Student: Here is a 63-residue minibinder and its target, S-adenosylmethionine decarboxylase proenzyme from Persicobacter, or possibly one domain of it.

Target: MNSFFPPKGKHLLLDLSNCTKPLLNDAAEVELILKQVAEESGATIVSSFIHQFKPVGVSGVIVIQESHLSIHTWPEEGFASFDFYSCGDSVDLEGSVERLVKAFEGEIHEMKIIDRGFVPSDHD

Starting design: GQREKELHALNIILASWIDLRNRFVEKRKAAGNDGEKAAKIDKMLRKIAAQIEQVKAEIARLS

Structure prediction before any mutation:
């Protein structure tokens, strides 16, 4: 029996600025868009939860099997921060960046994709 | 039940906020003496802190 290793994964960290749509304070619309982006990126959604802050702002999480896509918004700043963690290779994280930029009409302020978990050196 | 499911989701959201705060703390350290960049990051850190407090308050209320 092989040694137990945690599954490999990638973690997208994406910050968008100059998002001009008032949707950043619309919890239902944010949830709908995030579900659509997750599905178009190849993720299988398990559940979702959206929290509306006072006086403005939304936090949401789309739960994917052993993964997640999260958002935090600052509508007054036109700013949104995402993290998209995937434990498998089925999710198109690079393509999700373009989908999020388009959906929120934002500009990339910062983007990083970080490798996480154990990945054998000879994995091609 | 319903309360336990909501607490679980709020704890996921809280963890995500804390990770975001840690990212902005690192950005703040990297900004060093760049006053314009530092001020922008400090503004974001204040907003993050306020949201964390709201989530913590909701968790406490449900607990």

How does the binder sit?

Tutor: It lays two helices against a site made mostly of strands. Helix 1 runs from the target's F49 and V61, past H72, to the acidic D15 and E110. Helix 2 covers the target's F53 and W74 and offers lysines to E76 and E77. All the structures and outcomes here come from computation, so they are plausible predictions that no measurement has confirmed.

Student: What does the mutation I13Q do in helix 1?

Tutor: Predicted binding is about the same, so the starting design remains the parent, the one we build on. The isoleucine rests against the target's F49, S59 and V61, whereas glutamine only grazes that area. The binder's L10 and W17 lose contacts too, while its K40 gains a salt bridge to the target's E77, which may compensate.

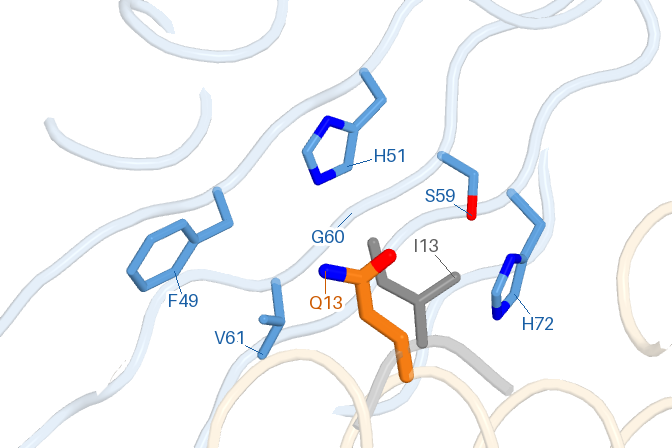
I13Q near the target's F49, S59 and V61, with the old side chain in gray, the new one in orange and target residues in blue. These views use one predicted model apiece and draw its polar contacts as dashes; the discussion ignores those that don't recur across predictions.

Student: And S16T, about a turn further along?

Tutor: That is expected to help, and it becomes the parent. Serine hydrogen-bonds to the target's H72 and D83. Threonine keeps the bond to H72 and nestles against both residues. Its extra methyl group probably fills space while the hydroxyl still serves a polar partner.

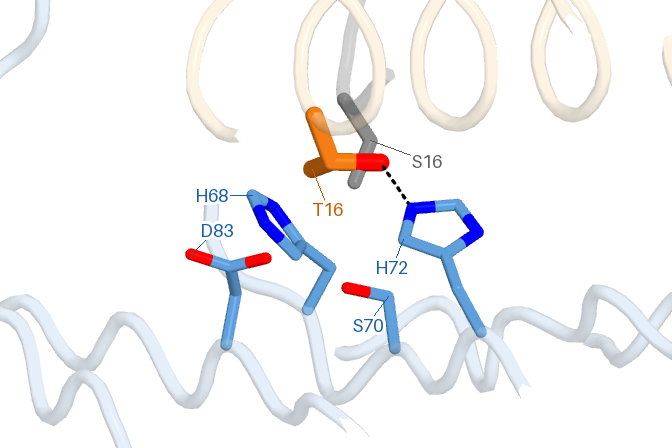
S16T beside the target's H72 and D83.

Student: What about R23Y in helix 1 together with M44L in helix 2?

Tutor: This design is predicted to bind much more weakly, and we keep the parent. There, R23 forms salt bridges with the target's D15 and E110 and a hydrogen bond with S81, while M44 lies against the target's W74 and F79. The mutant has no reliable placement on the target. Losing the charge is a plausible cause, but the two mutations can't be judged separately.

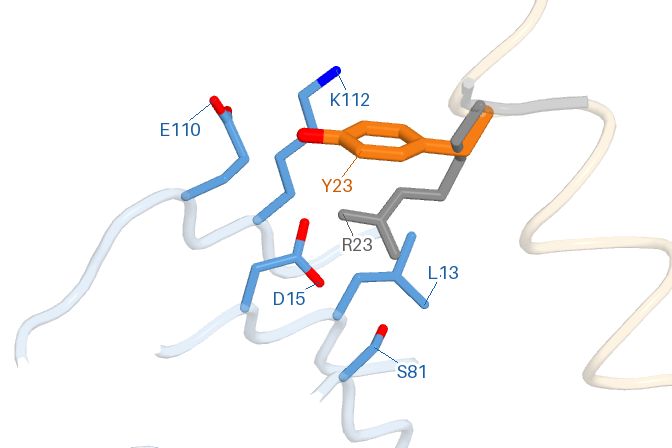
R23Y with the target's D15, S81 and E110.

Student: How does K27Q fare in helix 1?

Tutor: It is expected to hurt, so the lysine stays. Its salt bridge to the target's E110 becomes a hydrogen bond from glutamine. A neutral amide can reach the same partner, but apparently can't replace the attraction between opposite charges.

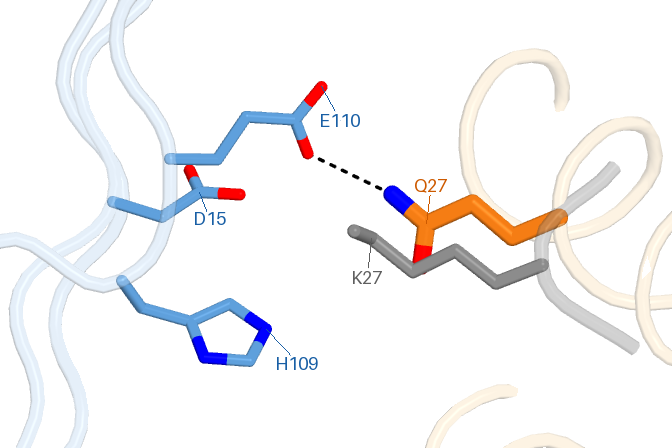
K27Q near the target's E110.

Student: And K27V at the same position?

Tutor: Predicted binding is far weaker, and the parent stands. Valine has neither the charge nor the reach to pair with the target's E110, and it suits a helix less well than lysine. Either could matter, but the binder's position becomes too uncertain to read new contacts.

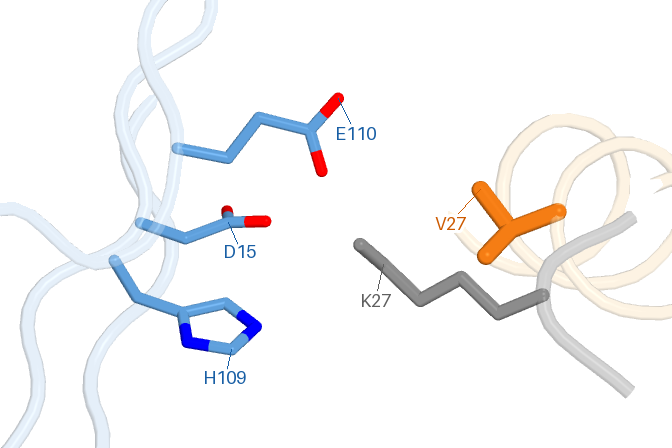
K27V with the target's D15, H109 and E110.

Student: What happens with R23G?

Tutor: We expect it to hurt, so it is left behind. Arginine's links to the target's D15, E110 and S81 disappear, and glycine makes no consistent contact. The loss of those polar partners probably matters, and glycine may also loosen the helix.

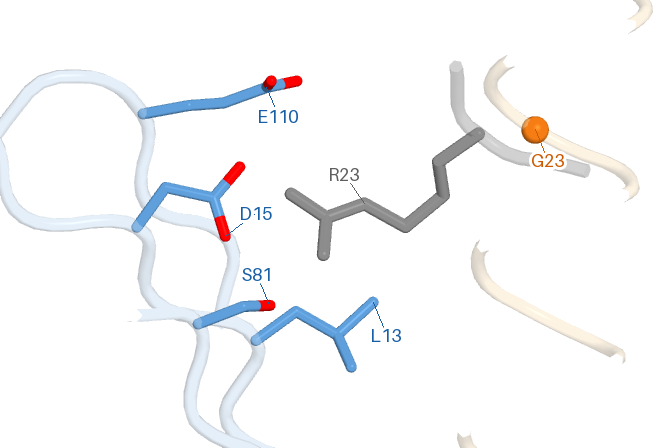
R23G near the target's D15, S81 and E110.

Student: What about L10M, early in helix 1?

Tutor: No real change is expected, and the parent is unchanged. Leucine leans on the target's F49, while methionine just brushes the target's H51. The binder's T16 also loses its close fit against the target's H72. This leucine contact seems dispensable.

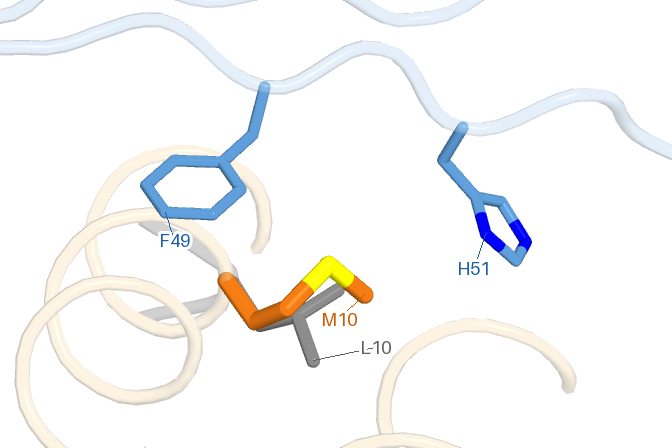
L10M beside the target's F49 and H51.

Student: And I12V, in the same helix?

Tutor: The design is predicted to bind more weakly, so we keep isoleucine. It touches both V61 and H68 on the target, whereas valine, one carbon smaller, reaches only V61. That extra length probably lets one side chain cover both.

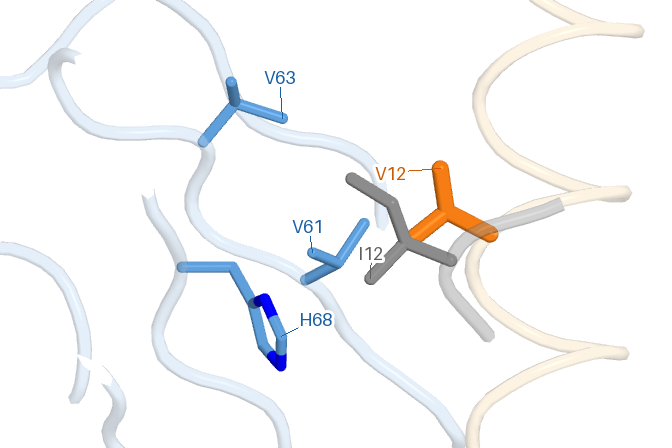
I12V with the target's V61, V63 and H68.

Student: How does R23K compare with the parent?

Tutor: Weaker binding is predicted, and arginine stays. Lysine holds the salt bridge to the target's D15 but loses E110 and S81. Charge alone appears insufficient: arginine's broad guanidinium group can engage several partners at once, which is harder for lysine's single amino group.

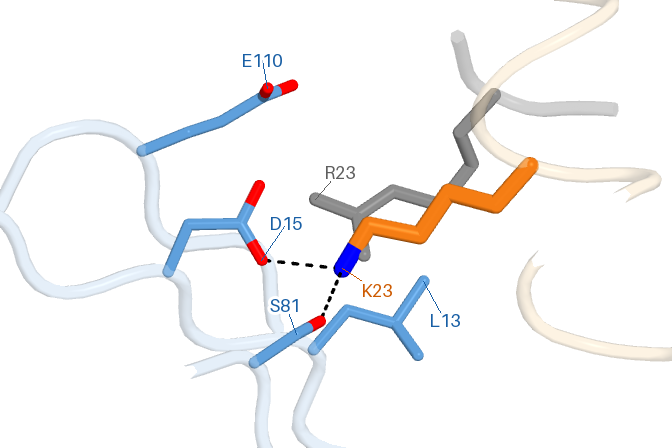
R23K among the target's D15, S81 and E110.

Student: What does A9M do in helix 1?

Tutor: It leaves predicted binding about level and isn't carried forward. Alanine touches the target's F49, and methionine adds S48 and V63. However, the binder's I12 loses the target's H68, T16 sits less snugly against H72, and R23 loses its bridge to E110. The local gain may be cancelled along the helix.

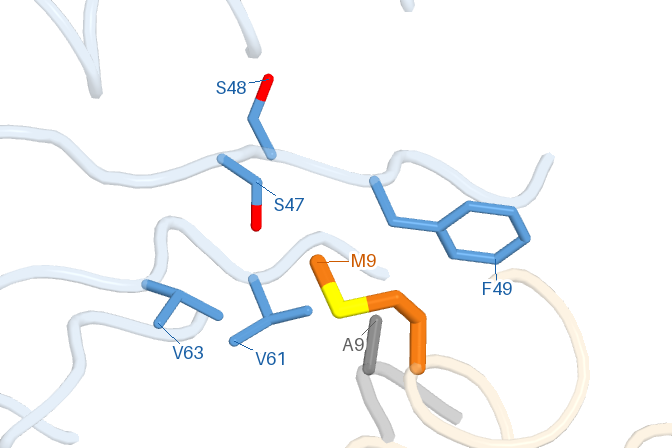
A9M beside the target's S48, F49 and V63.

Student: What if T16S is combined with Q54E in helix 2?

Tutor: Together they are expected to hurt, so neither is kept. Serine hydrogen-bonds to the target's S70, H72 and D83 but lacks threonine's packing. Glutamate stays against the target's F53, trading glutamine's bond to the target's K54 backbone for one to its H51. The binder's K47 also loses its bridge to the target's E77. The earlier comparison at position 16 makes serine a suspect, but glutamate's share is unknown.

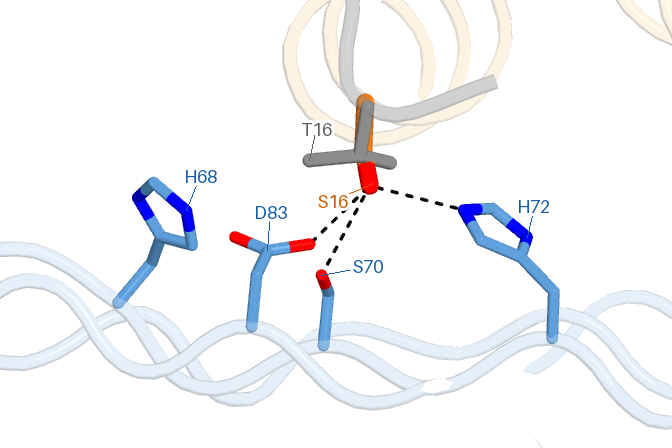
T16S with the target's S70, H72 and D83.

Student: And Q54N by itself?

Tutor: This one is predicted to bind more weakly, and glutamine remains. The shorter asparagine hardly reaches the target's F53 and loses the bond to the target's K54 backbone. The binder's V55 slips off F53 as well. The amide is the same, so reach is the likely difference.

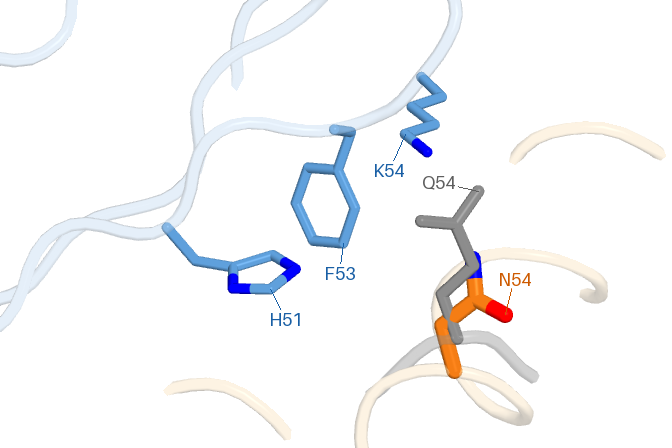
Q54N near the target's F53 and K54.

Student: What about W17L, in the middle of helix 1?

Tutor: It is predicted to bind much more tightly, and it becomes the parent. Tryptophan contacts the target's F53, H72 and W74 and hydrogen-bonds to S59 and H72. Leucine keeps only the packing against H72 and W74. Elsewhere, the binder's I13 gains the target's H72, and M44 and K47 settle against E77, although L20 loses H72 and R23 loses its bond to S81. Perhaps the smaller side chain lets both helices seat better, since its own contacts don't explain the gain.

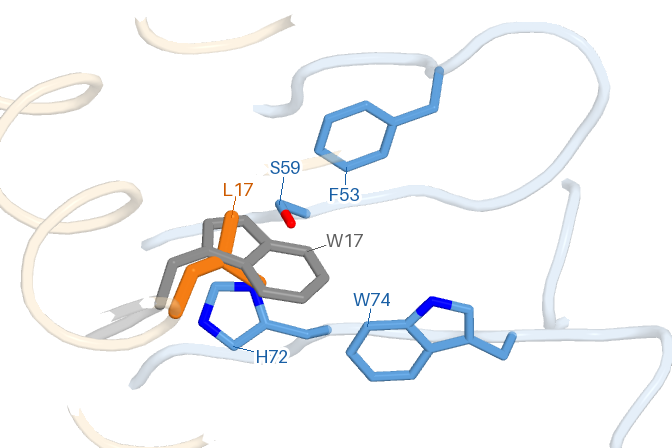
W17L with the target's F53, S59, H72 and W74.

Student: How do K43R and Q51R do together in helix 2?

Tutor: The pair is expected to help, and both enter the parent. R43 keeps lysine's salt bridge to the target's E77 and also lies against that residue. R51 retains glutamine's contacts with the target's F53, W74 and T73 backbone, adding hydrogen bonds to S59 and the V58 backbone. The binder's R23 regains the target's S81, while Q54 loses its backbone bond and T16 its packing against H72. Either arginine, or both, could be responsible.

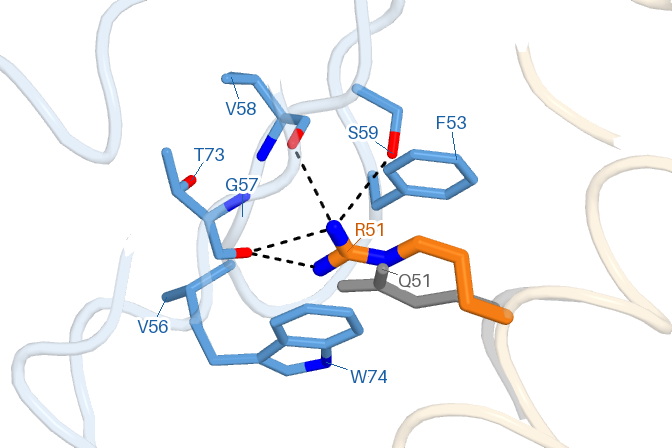
Q51R among the target's F53, V58, S59, T73 and W74.

Student: Then what does R51H do?

Tutor: Binding is expected to stay much the same, so R51 remains. Histidine still sits against the target's F53 and W74, and a hydrogen bond to W74 replaces those to V58, S59 and T73. The binder's T16 and Q54 recover their lost contacts, while R23 and R43 each give some ground. Arginine's particular bonds therefore look replaceable.

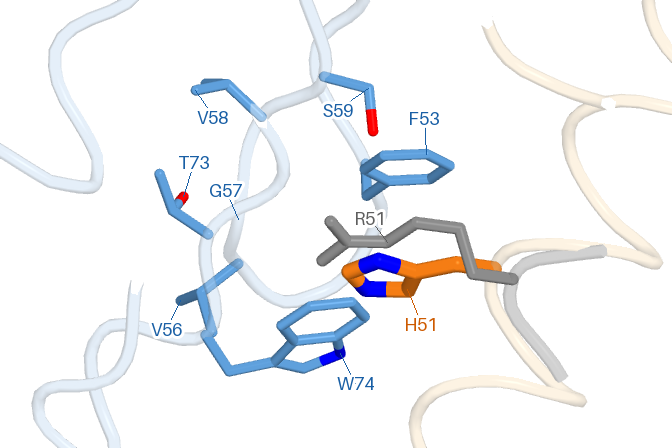
R51H with the target's F53, V58, S59, T73 and W74.

Student: And L17Y?

Tutor: The prediction is weaker binding, so leucine stays. Tyrosine keeps the contacts with the target's H72 and W74 and hydrogen-bonds to S59 and H72, much as tryptophan does. Meanwhile the binder's R51 loses its bonds to the target's V58 and S59. Both aromatic residues trail leucine, suggesting that their bulk costs more here than their hydrogen bonds return.

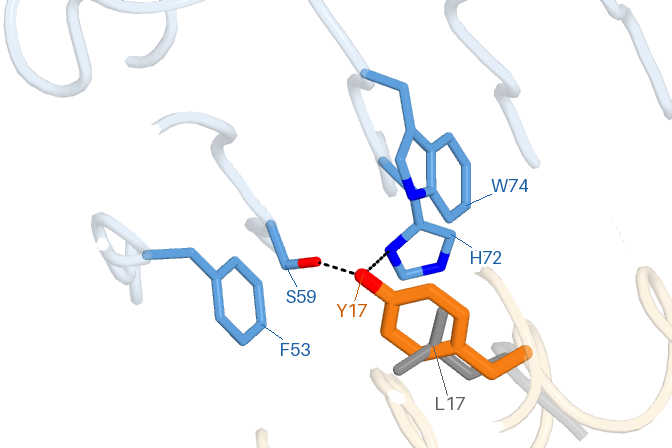
L17Y beside the target's S59, H72 and W74.

Student: What about L20Q, one turn along?

Tutor: It is expected to hurt and isn't adopted. Leucine fits against the target's W74 and S81. Glutamine still touches W74 and forms a hydrogen bond to S81, but that probably doesn't repay the cost of taking a polar amide away from water.

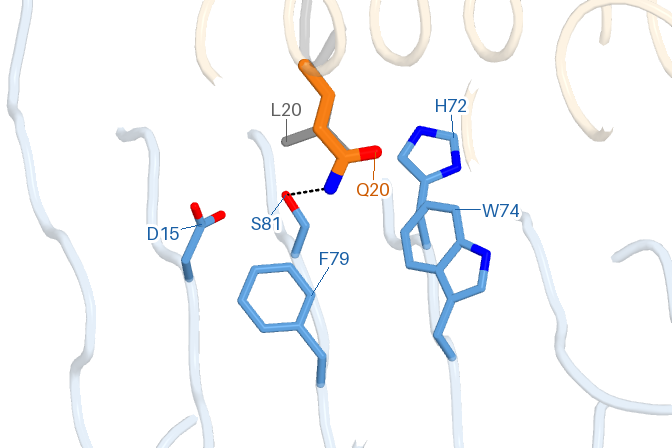
L20Q near the target's W74 and S81.

Student: Which design comes out best overall?

Tutor: The one carrying S16T, W17L, K43R and Q51R. It is predicted to bind much more tightly than the start, with a confidently modelled interface.

Final design: GQREKELHALNIILATLIDLRNRFVEKRKAAGNDGEKAAKIDRMLRKIAARIEQVKAEIARLS

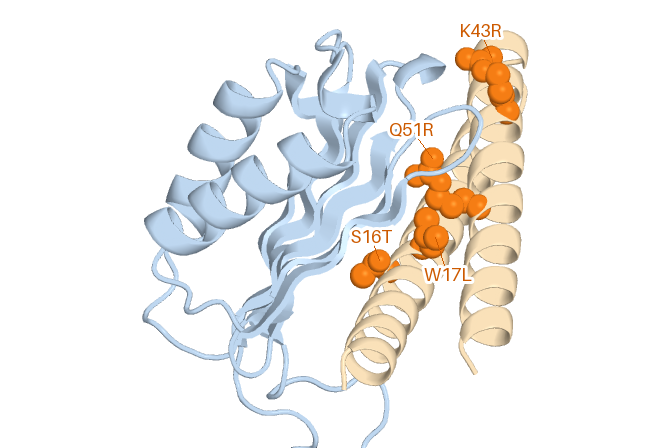
The final complex, with the target in pale blue, the binder in pale orange and side chains that differ from the start as orange spheres.

Student: So what does this target want from a binder?

Tutor: The predictions favor a nonpolar center with moderately sized side chains: leucine at binder positions 17 and 20 against the target's W74, threonine at 16 by H72 and D83, and isoleucine at 12 spanning V61 and H68. The binder's F24, M44 and I48 also cover the target's F79 and W74, though none is varied alone.

Around that center, they favor positive charge with enough reach: R23 for the target's D15 and E110, K27 for E110, and R43 and K47 toward the E76 and E77 patch. Over the target's F53, arginine or histidine serves at binder position 51, and glutamine is preferred to asparagine at 54. Positions 9, 10 and 13 tolerate the substitutions tried.

They argue against large aromatics at binder position 17, a polar amide at 20, shorter side chains at 12 and 54, and giving up arginine at 23 or the charge at 27. An added hydrogen bond is no guarantee of tighter predicted binding, because the rest of the interface has to accommodate it.